The target is an MPN domain-containing protein from Gammaproteobacteria.

Target sequence: MAFTSTQAARDWLKLKMAGLEREEFIVLYLNQQNQLIAHETLFTGTINSTEVHPREVVKRALYFNAAAVIIAHNHPSGDPTPSQADKTITLRLMQALALVDIHLLDHLVVGGMEIVSFAERGWL

Starting minibinder: MSSFAEELFESFKDFDDVFDEMLDLAIEFAEKNSDEDLDEAKRIFKLATLAYLKYDDDDDDDDEIRRIFSVLFQLIVNLVERARQ

All structures and binding effects here are model predictions, and experiments might tell a different story.

What does N33S/Y52V/D57Y do to the starting binder? Predicted binding is weaker. On the binder's third helix, Y52 lies against the target's R55 and K59, whereas the shorter valine reaches only K59. The new Y57 merely grazes the target's Y63, and loop position 33 has no lasting contact either way. Losing the ring against R55 is a plausible cost, and the starting design remains the running best.

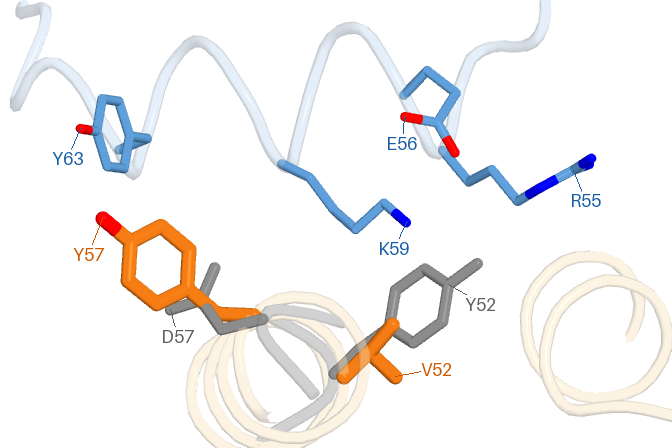
Y52V and D57Y beside the target's R55, E56, K59 and Y63, with old side chains gray, new ones orange and target residues blue. Each close-up shows one of several predicted models, with close polar atoms joined by dashes; some don't hold up in repeat predictions, and the text doesn't count them.

How does A30Q/K42A/L53F compare? It comes out far behind in the prediction. Q30, on the second helix, gains contact with the target's L99, and F53, on the third, trades the target's Y63 for L62. The likeliest loss is at K42, also on the third helix: its carbon chain rests on L99 while its charged tip forms a salt bridge with the target's D101. Alanine gives up the bridge and most of the packing.

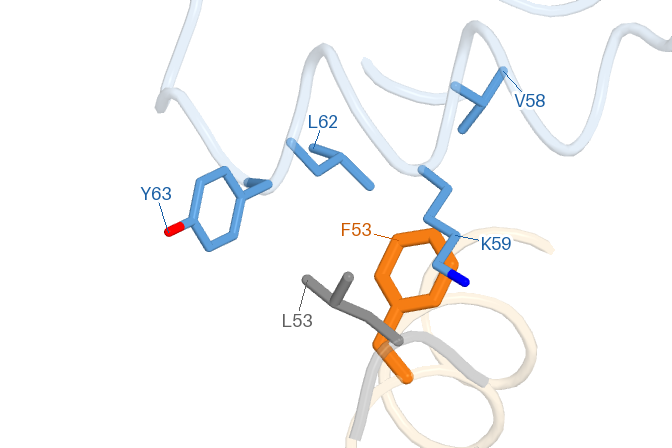
L53F with the target's V58, K59, L62 and Y63.

What about three conservative changes, D16E/A26V/K42R? This mutant is predicted to bind more weakly. R42 keeps both of the lysine's contacts, and V26, on the second helix, meets the target's L99 as alanine does. Earlier on that helix, E16 still touches the target's R55 but loses the aspartate's salt bridge. The binder's Y52 gains a hydrogen bond to the target's E56, apparently not enough to compensate.

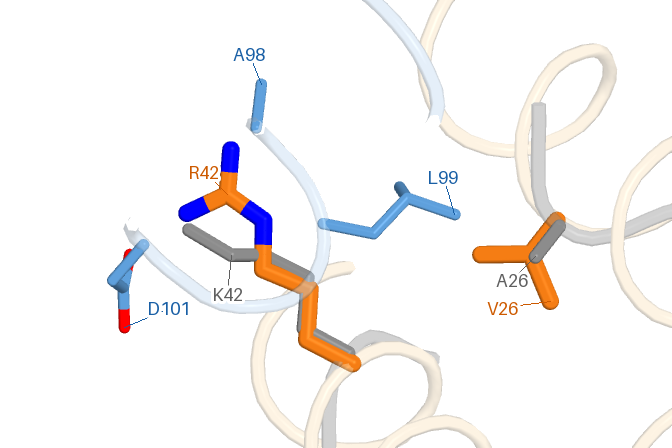
K42R and A26V near the target's A98, L99 and D101.

Where does D24P/A26I/E31Q land? Predicted binding is much weaker, and the model cannot place the binder reliably. In the running best, D24 forms a salt bridge with the target's R92, A26 meets L99, and E31 hydrogen-bonds to Q95. Proline removes the charge and, lacking a backbone amide hydrogen, may also disrupt the helix that carries all three.

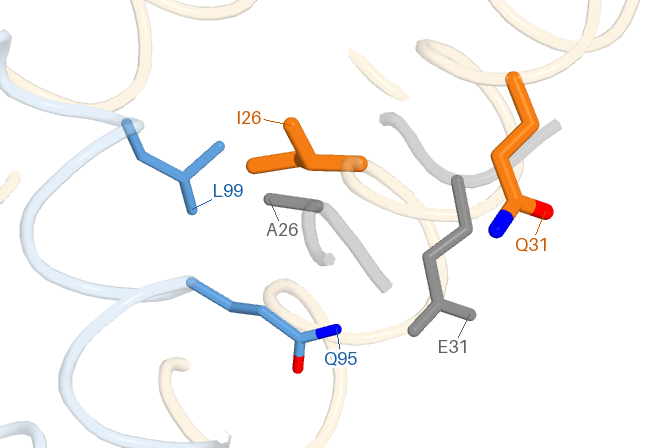
A26I and E31Q beside the target's Q95 and L99.

What happens with D16Y/I27V/D56Q? The mutant falls far behind in the prediction, with no dependable binding mode. The binder's D16 and D56 ordinarily pair with the target's R55 and K59, and both replacements are neutral. Valine also shortens I27, which spans the target's R92, Q95 and A96 from the second helix. With the new contacts unknown, the cost cannot be divided among them.

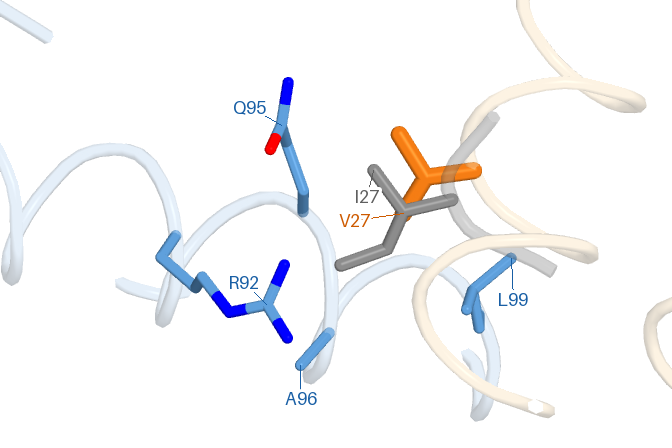
I27V with the target's R92, Q95, A96 and L99.

And if the mutations are D16L/L23P/Y52W? Binding is predicted to be much weaker, and the placement is again uncertain. L23 normally fits against the target's P54 and A96, so a proline here probably sacrifices both hydrophobic contact and regular helix geometry. Meanwhile, L16 cannot form a salt bridge with the target's R55, and W52 needs more room than the tyrosine beside R55 and K59.

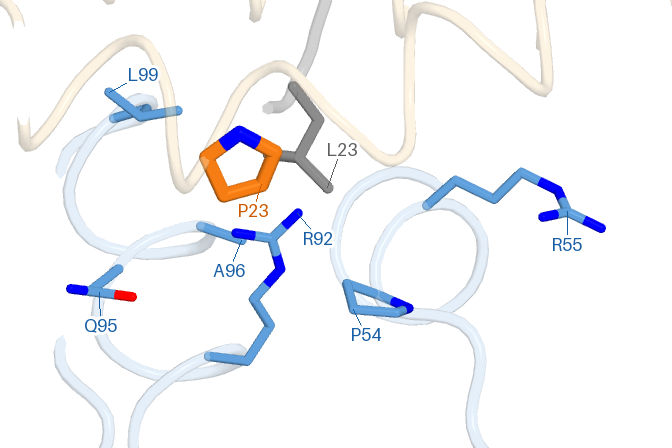
L23P, laid onto the earlier design's pose, near the target's P54, R55, A96 and L99.

What comes of three longer side chains, D16E/A26L/L53W? The prediction puts this mutant far behind. E16 again loses the salt bridge to the target's R55. W53 reaches only the target's K59 and Y63, as leucine already does, and L26 has less contact with L99 than alanine. The binder's I27 and K46 also lose the target's R92 and V100, respectively, suggesting that added bulk changes how the helices sit.

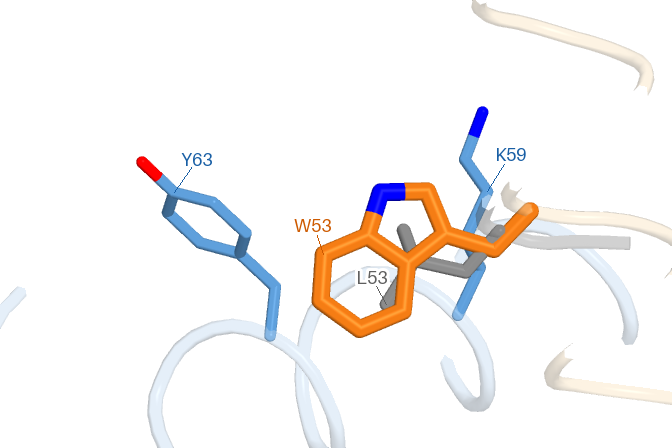
L53W beside the target's K59 and Y63.

How does I27T/A30G/K46L fare? It is predicted to bind far more weakly. Threonine keeps only Q95 of the isoleucine's three target partners, glycine gives up a light touch on L99, and the binder's D24 loses its salt bridge to R92. On the third helix, L46 meets the target's L62 instead of V100. The second helix seems to have loosened, and glycine's poor helix propensity may contribute.

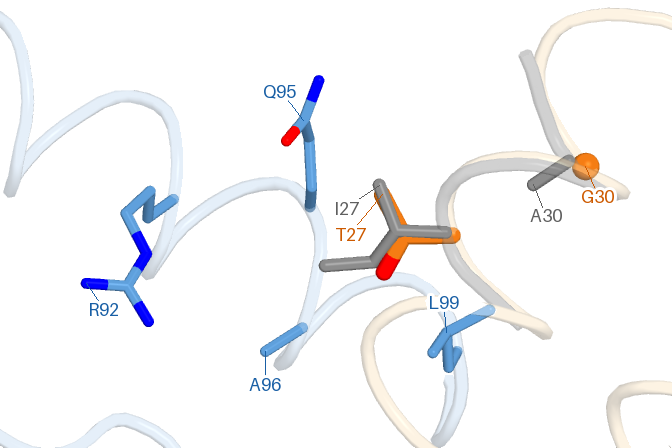
I27T and A30G with the target's R92, Q95, A96 and L99.

What is the effect of I27R/L53M/D56S? Predicted binding is much weaker. M53 adds the target's L62 to its neighbors, but S56 only brushes K59, where aspartate makes a salt bridge. R27 keeps the target's Q95 and loses R92 and A96. A positive side chain plausibly suits the neighborhood of R92 less well than a hydrophobic one, which can lie along the arginine's carbon chain.

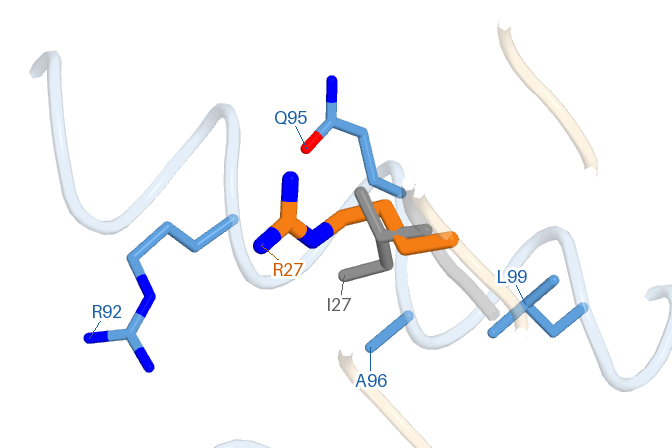
I27R near the target's R92, Q95, A96 and L99.

Where does F19L/A26K/D56V stand? It comes out far behind in the prediction, without a trustworthy arrangement of the two chains. On the second helix, the mutations shrink F19, which rests against the target's R55, and replace the alanine beside L99 with a long, charged residue. V56 removes the salt bridge to the target's K59. Lysine may fit poorly by L99, though nothing here separates the three effects.

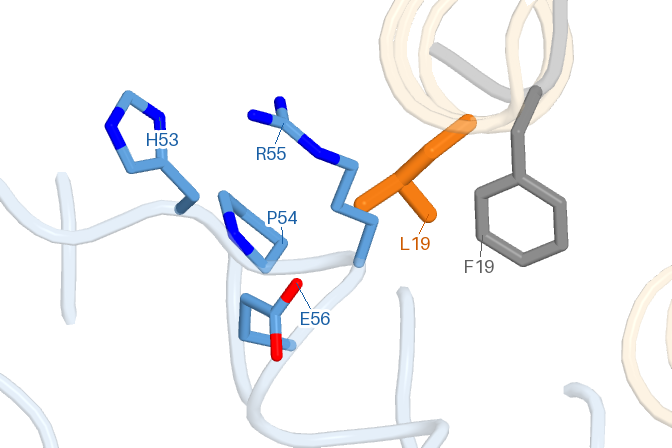
F19L, laid onto the earlier design's pose, with the target's H53, P54, R55 and E56.

What does D24E/A30K/K42R bring? The mutant is predicted to bind much more weakly. Yet E24 keeps the salt bridge to the target's R92, R42 keeps L99 and D101, and K30 makes more contact with L99 than alanine does. Only the touch between the binder's I27 and the target's R92 disappears, so the contacts do not explain a drop this large.

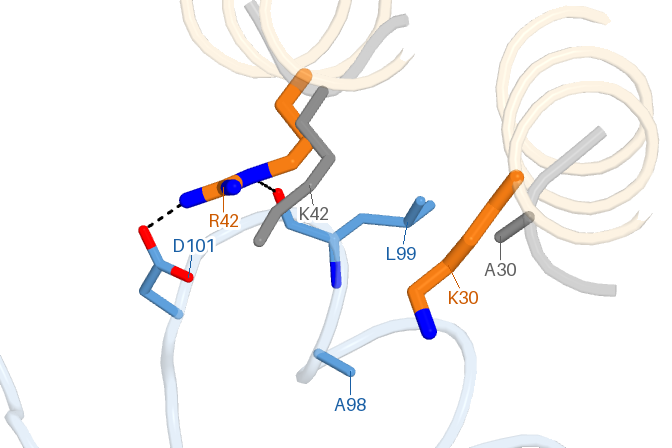
K42R and A30K beside the target's A98, L99 and D101.

What happens when F19L/K46L/D56S are combined? Predicted binding is stronger, and this mutant becomes the running best. L46 touches both L62 and V100 of the target, where lysine reaches only V100, a sensible match of leucine to a hydrophobic patch. L19 meets the target's K59 in place of R55. S56 gives up the salt bridge to K59, but also removes a negative charge near the target's E56, which may offset that loss. Each mutation has already appeared in a mutant that fell behind, so the credit belongs to the combination.

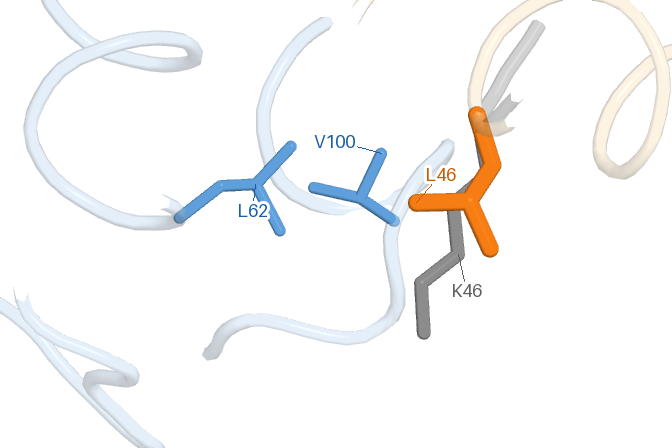
K46L with the target's L62 and V100.

On this new background, what does D16N/Y52V/D57Y do? It comes out behind in the prediction. D16 here forms salt bridges with the target's R55 and K59, though it also sits near the like-charged E56. Asparagine keeps contact with R55 and a hydrogen bond to K59. V52 still touches K59, and Y57 lies against the target's Y63. However, the binder's L46 loses V100 and its L53 loses L62, so the third helix may be seated less snugly.

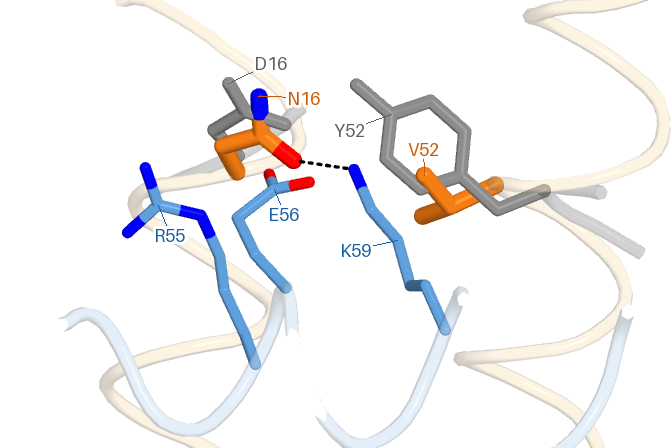
D16N and Y52V near the target's R55, E56 and K59.

And what of D16N/T49A/D57Y? This mutant is predicted to bind more tightly and takes over as the running best, keeping F19L/K46L/D56S. N16 stays against the target's R55, shedding both the salt bridges and the repulsion from E56. Unlike the aspartate it replaces, Y57 engages the target, lying along K59 and hydrogen-bonding to R60. On the third helix, T49 presses on the target's K59 and L62, while A49 only grazes V58 and L62. The binder's Y52 now leans on R55 and hydrogen-bonds to R55 and E56. Since the previous mutant shares D16N and D57Y, the difference lies in keeping Y52, shrinking position 49, or both.

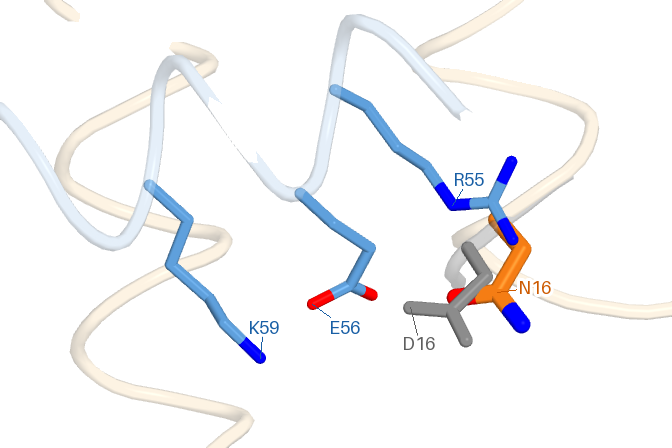
D16N beside the target's R55, E56 and K59.

How does F15P/L23I/L53V measure up? Predicted binding is weaker. Position 15 has no lasting target contact either way, but proline may disturb the second helix. I23 trades the target's A96 for R55, and V53 keeps the leucine's partners, K59, L62 and Y63. The binder's L46 loses L62 and its S56 loses a hydrogen bond to K59, perhaps because the beta-branched replacements shift the fit.

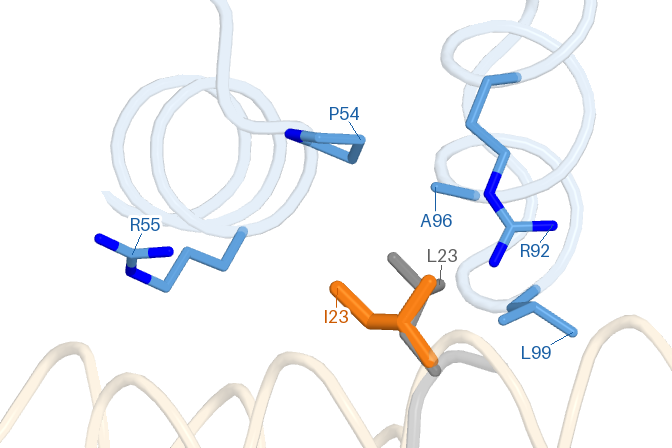
L23I with the target's P54, R55, R92, A96 and L99.

What do the aromatic rings of D24W/A26Y/Y57W do? The mutant lands far behind in the prediction, and its position on the target is uncertain. W24 cannot keep the salt bridge to the target's R92, and W57 lacks the hydroxyl of the tyrosine that hydrogen-bonds to R60. Y26 may crowd the target's L99, consistent with every larger residue tried there appearing in a mutant that falls behind.

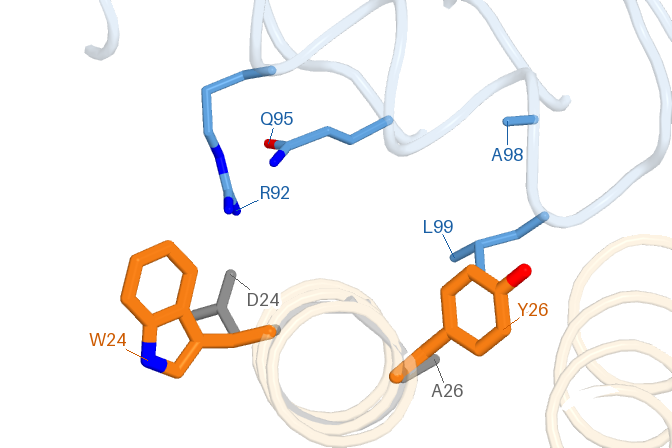
D24W and A26Y, laid onto the earlier design's pose, near the target's R92, Q95, A98 and L99.

What follows from I27Y/F45V/L50M? Binding is predicted to be far weaker, with no reliable placement. From the third helix, F45 covers the target's L99 and V100, and valine probably leaves that hydrophobic surface underfilled. Y27 puts a large ring where isoleucine fits against the target's R92 and Q95. L50 only skims the target's L62, making M50 a less obvious suspect.

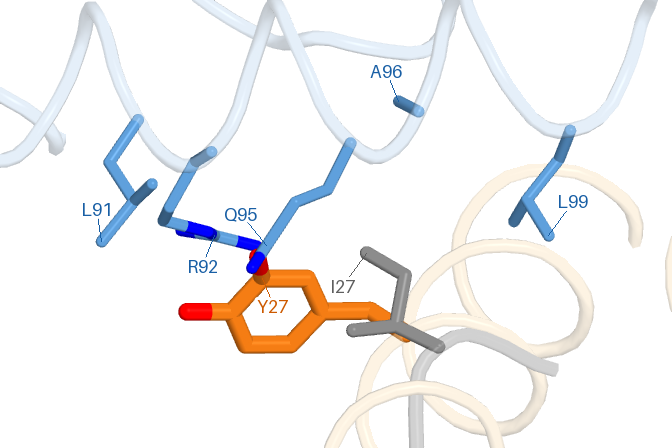
I27Y beside the target's L91, R92, Q95, A96 and L99.

How about I27V/F45Y/Y57L? The prediction leaves it far behind, again without a settled binding mode. Y45 adds a hydroxyl near the target's L99 and V100, where it may be buried without a partner. V27 offers less surface to the target's R92 and Q95, and L57 has no side-chain group to hydrogen-bond with R60. Any of these could contribute.

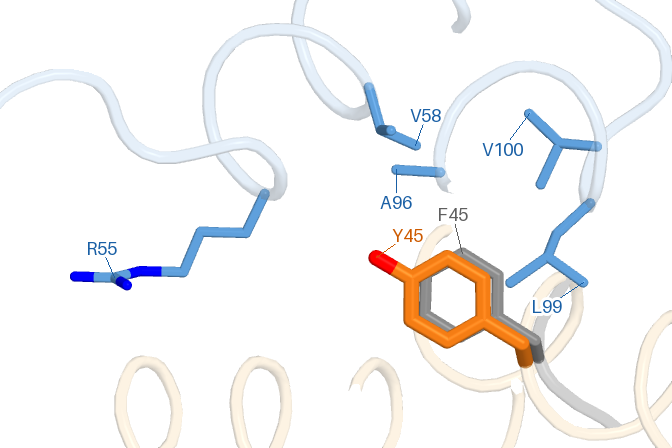
F45Y with the target's R55, V58, A96, L99 and V100.

What does an all-aliphatic set, L19I/I27L/A49I, do? It is predicted to bind more weakly. I19 keeps the target's R55, L27 adds L99 to R92 and Q95, and I49 makes fuller contact with V58 and L62. Yet the binder's E31 loses its hydrogen bond to the target's Q95. The extra packing may come at the expense of the overall fit.

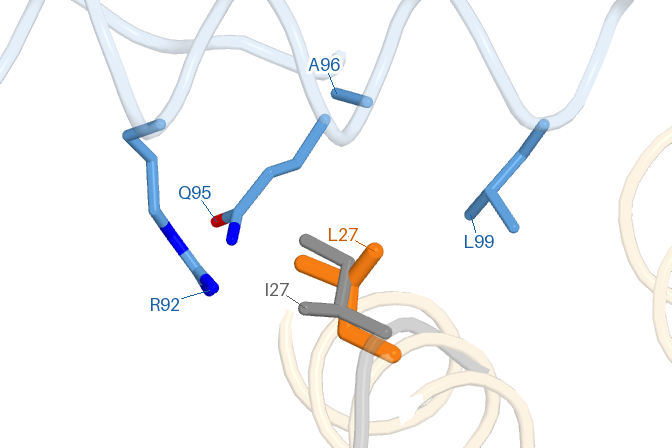
I27L near the target's R92, Q95, A96 and L99.

The best design overall carries D16N/F19L/K46L/T49A/D56S/D57Y. Its predicted binding is much stronger than that of the starting design, and its modelled interface is confident.

Final sequence: MSSFAEELFESFKDFNDVLDEMLDLAIEFAEKNSDEDLDEAKRIFLLAALAYLKYSYDDDDDDEIRRIFSVLFQLIVNLVERARQ

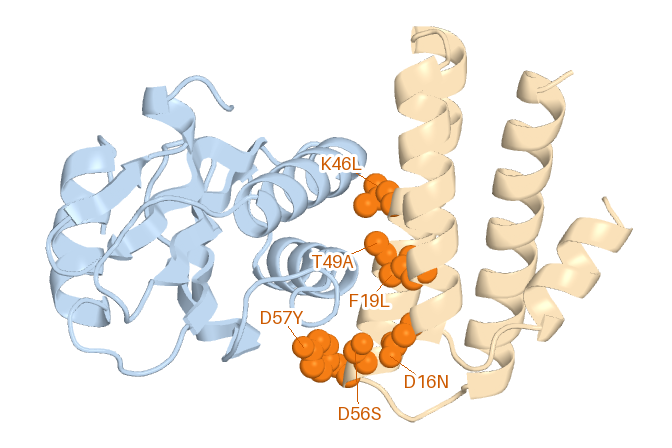
The whole final complex, with the target pale blue, the binder pale orange and side chains that differ from the start as orange spheres.

So what does this target want from a binder? The predictions favor two helices that cover a hydrophobic patch and make polar contacts around it, although mutations made in threes leave each position's role an inference. At the center, they favor the binder's L23 against the target's P54 and A96, F45 over L99 and V100, L46 between L62 and V100, and L53 against K59, L62 and Y63. Isoleucine suits position 27, beside the target's R92 and Q95, and alanine suits 26, 30 and 49.

At the rim, the favored binder keeps D20, D24 and K42 for salt bridges with the target's R55, R92 and D101, respectively, and E31 for a hydrogen bond to Q95. Near the target's mixed charges at R55, E56, K59 and R60, it uses neutral N16 and S56, leucine at 19, and tyrosines at 52 and 57 that both pack and hydrogen-bond. The predictions argue against proline in the second helix, bulk at 26 or 30, large rings at 53, and replacing I27, K42, F45 or Y52.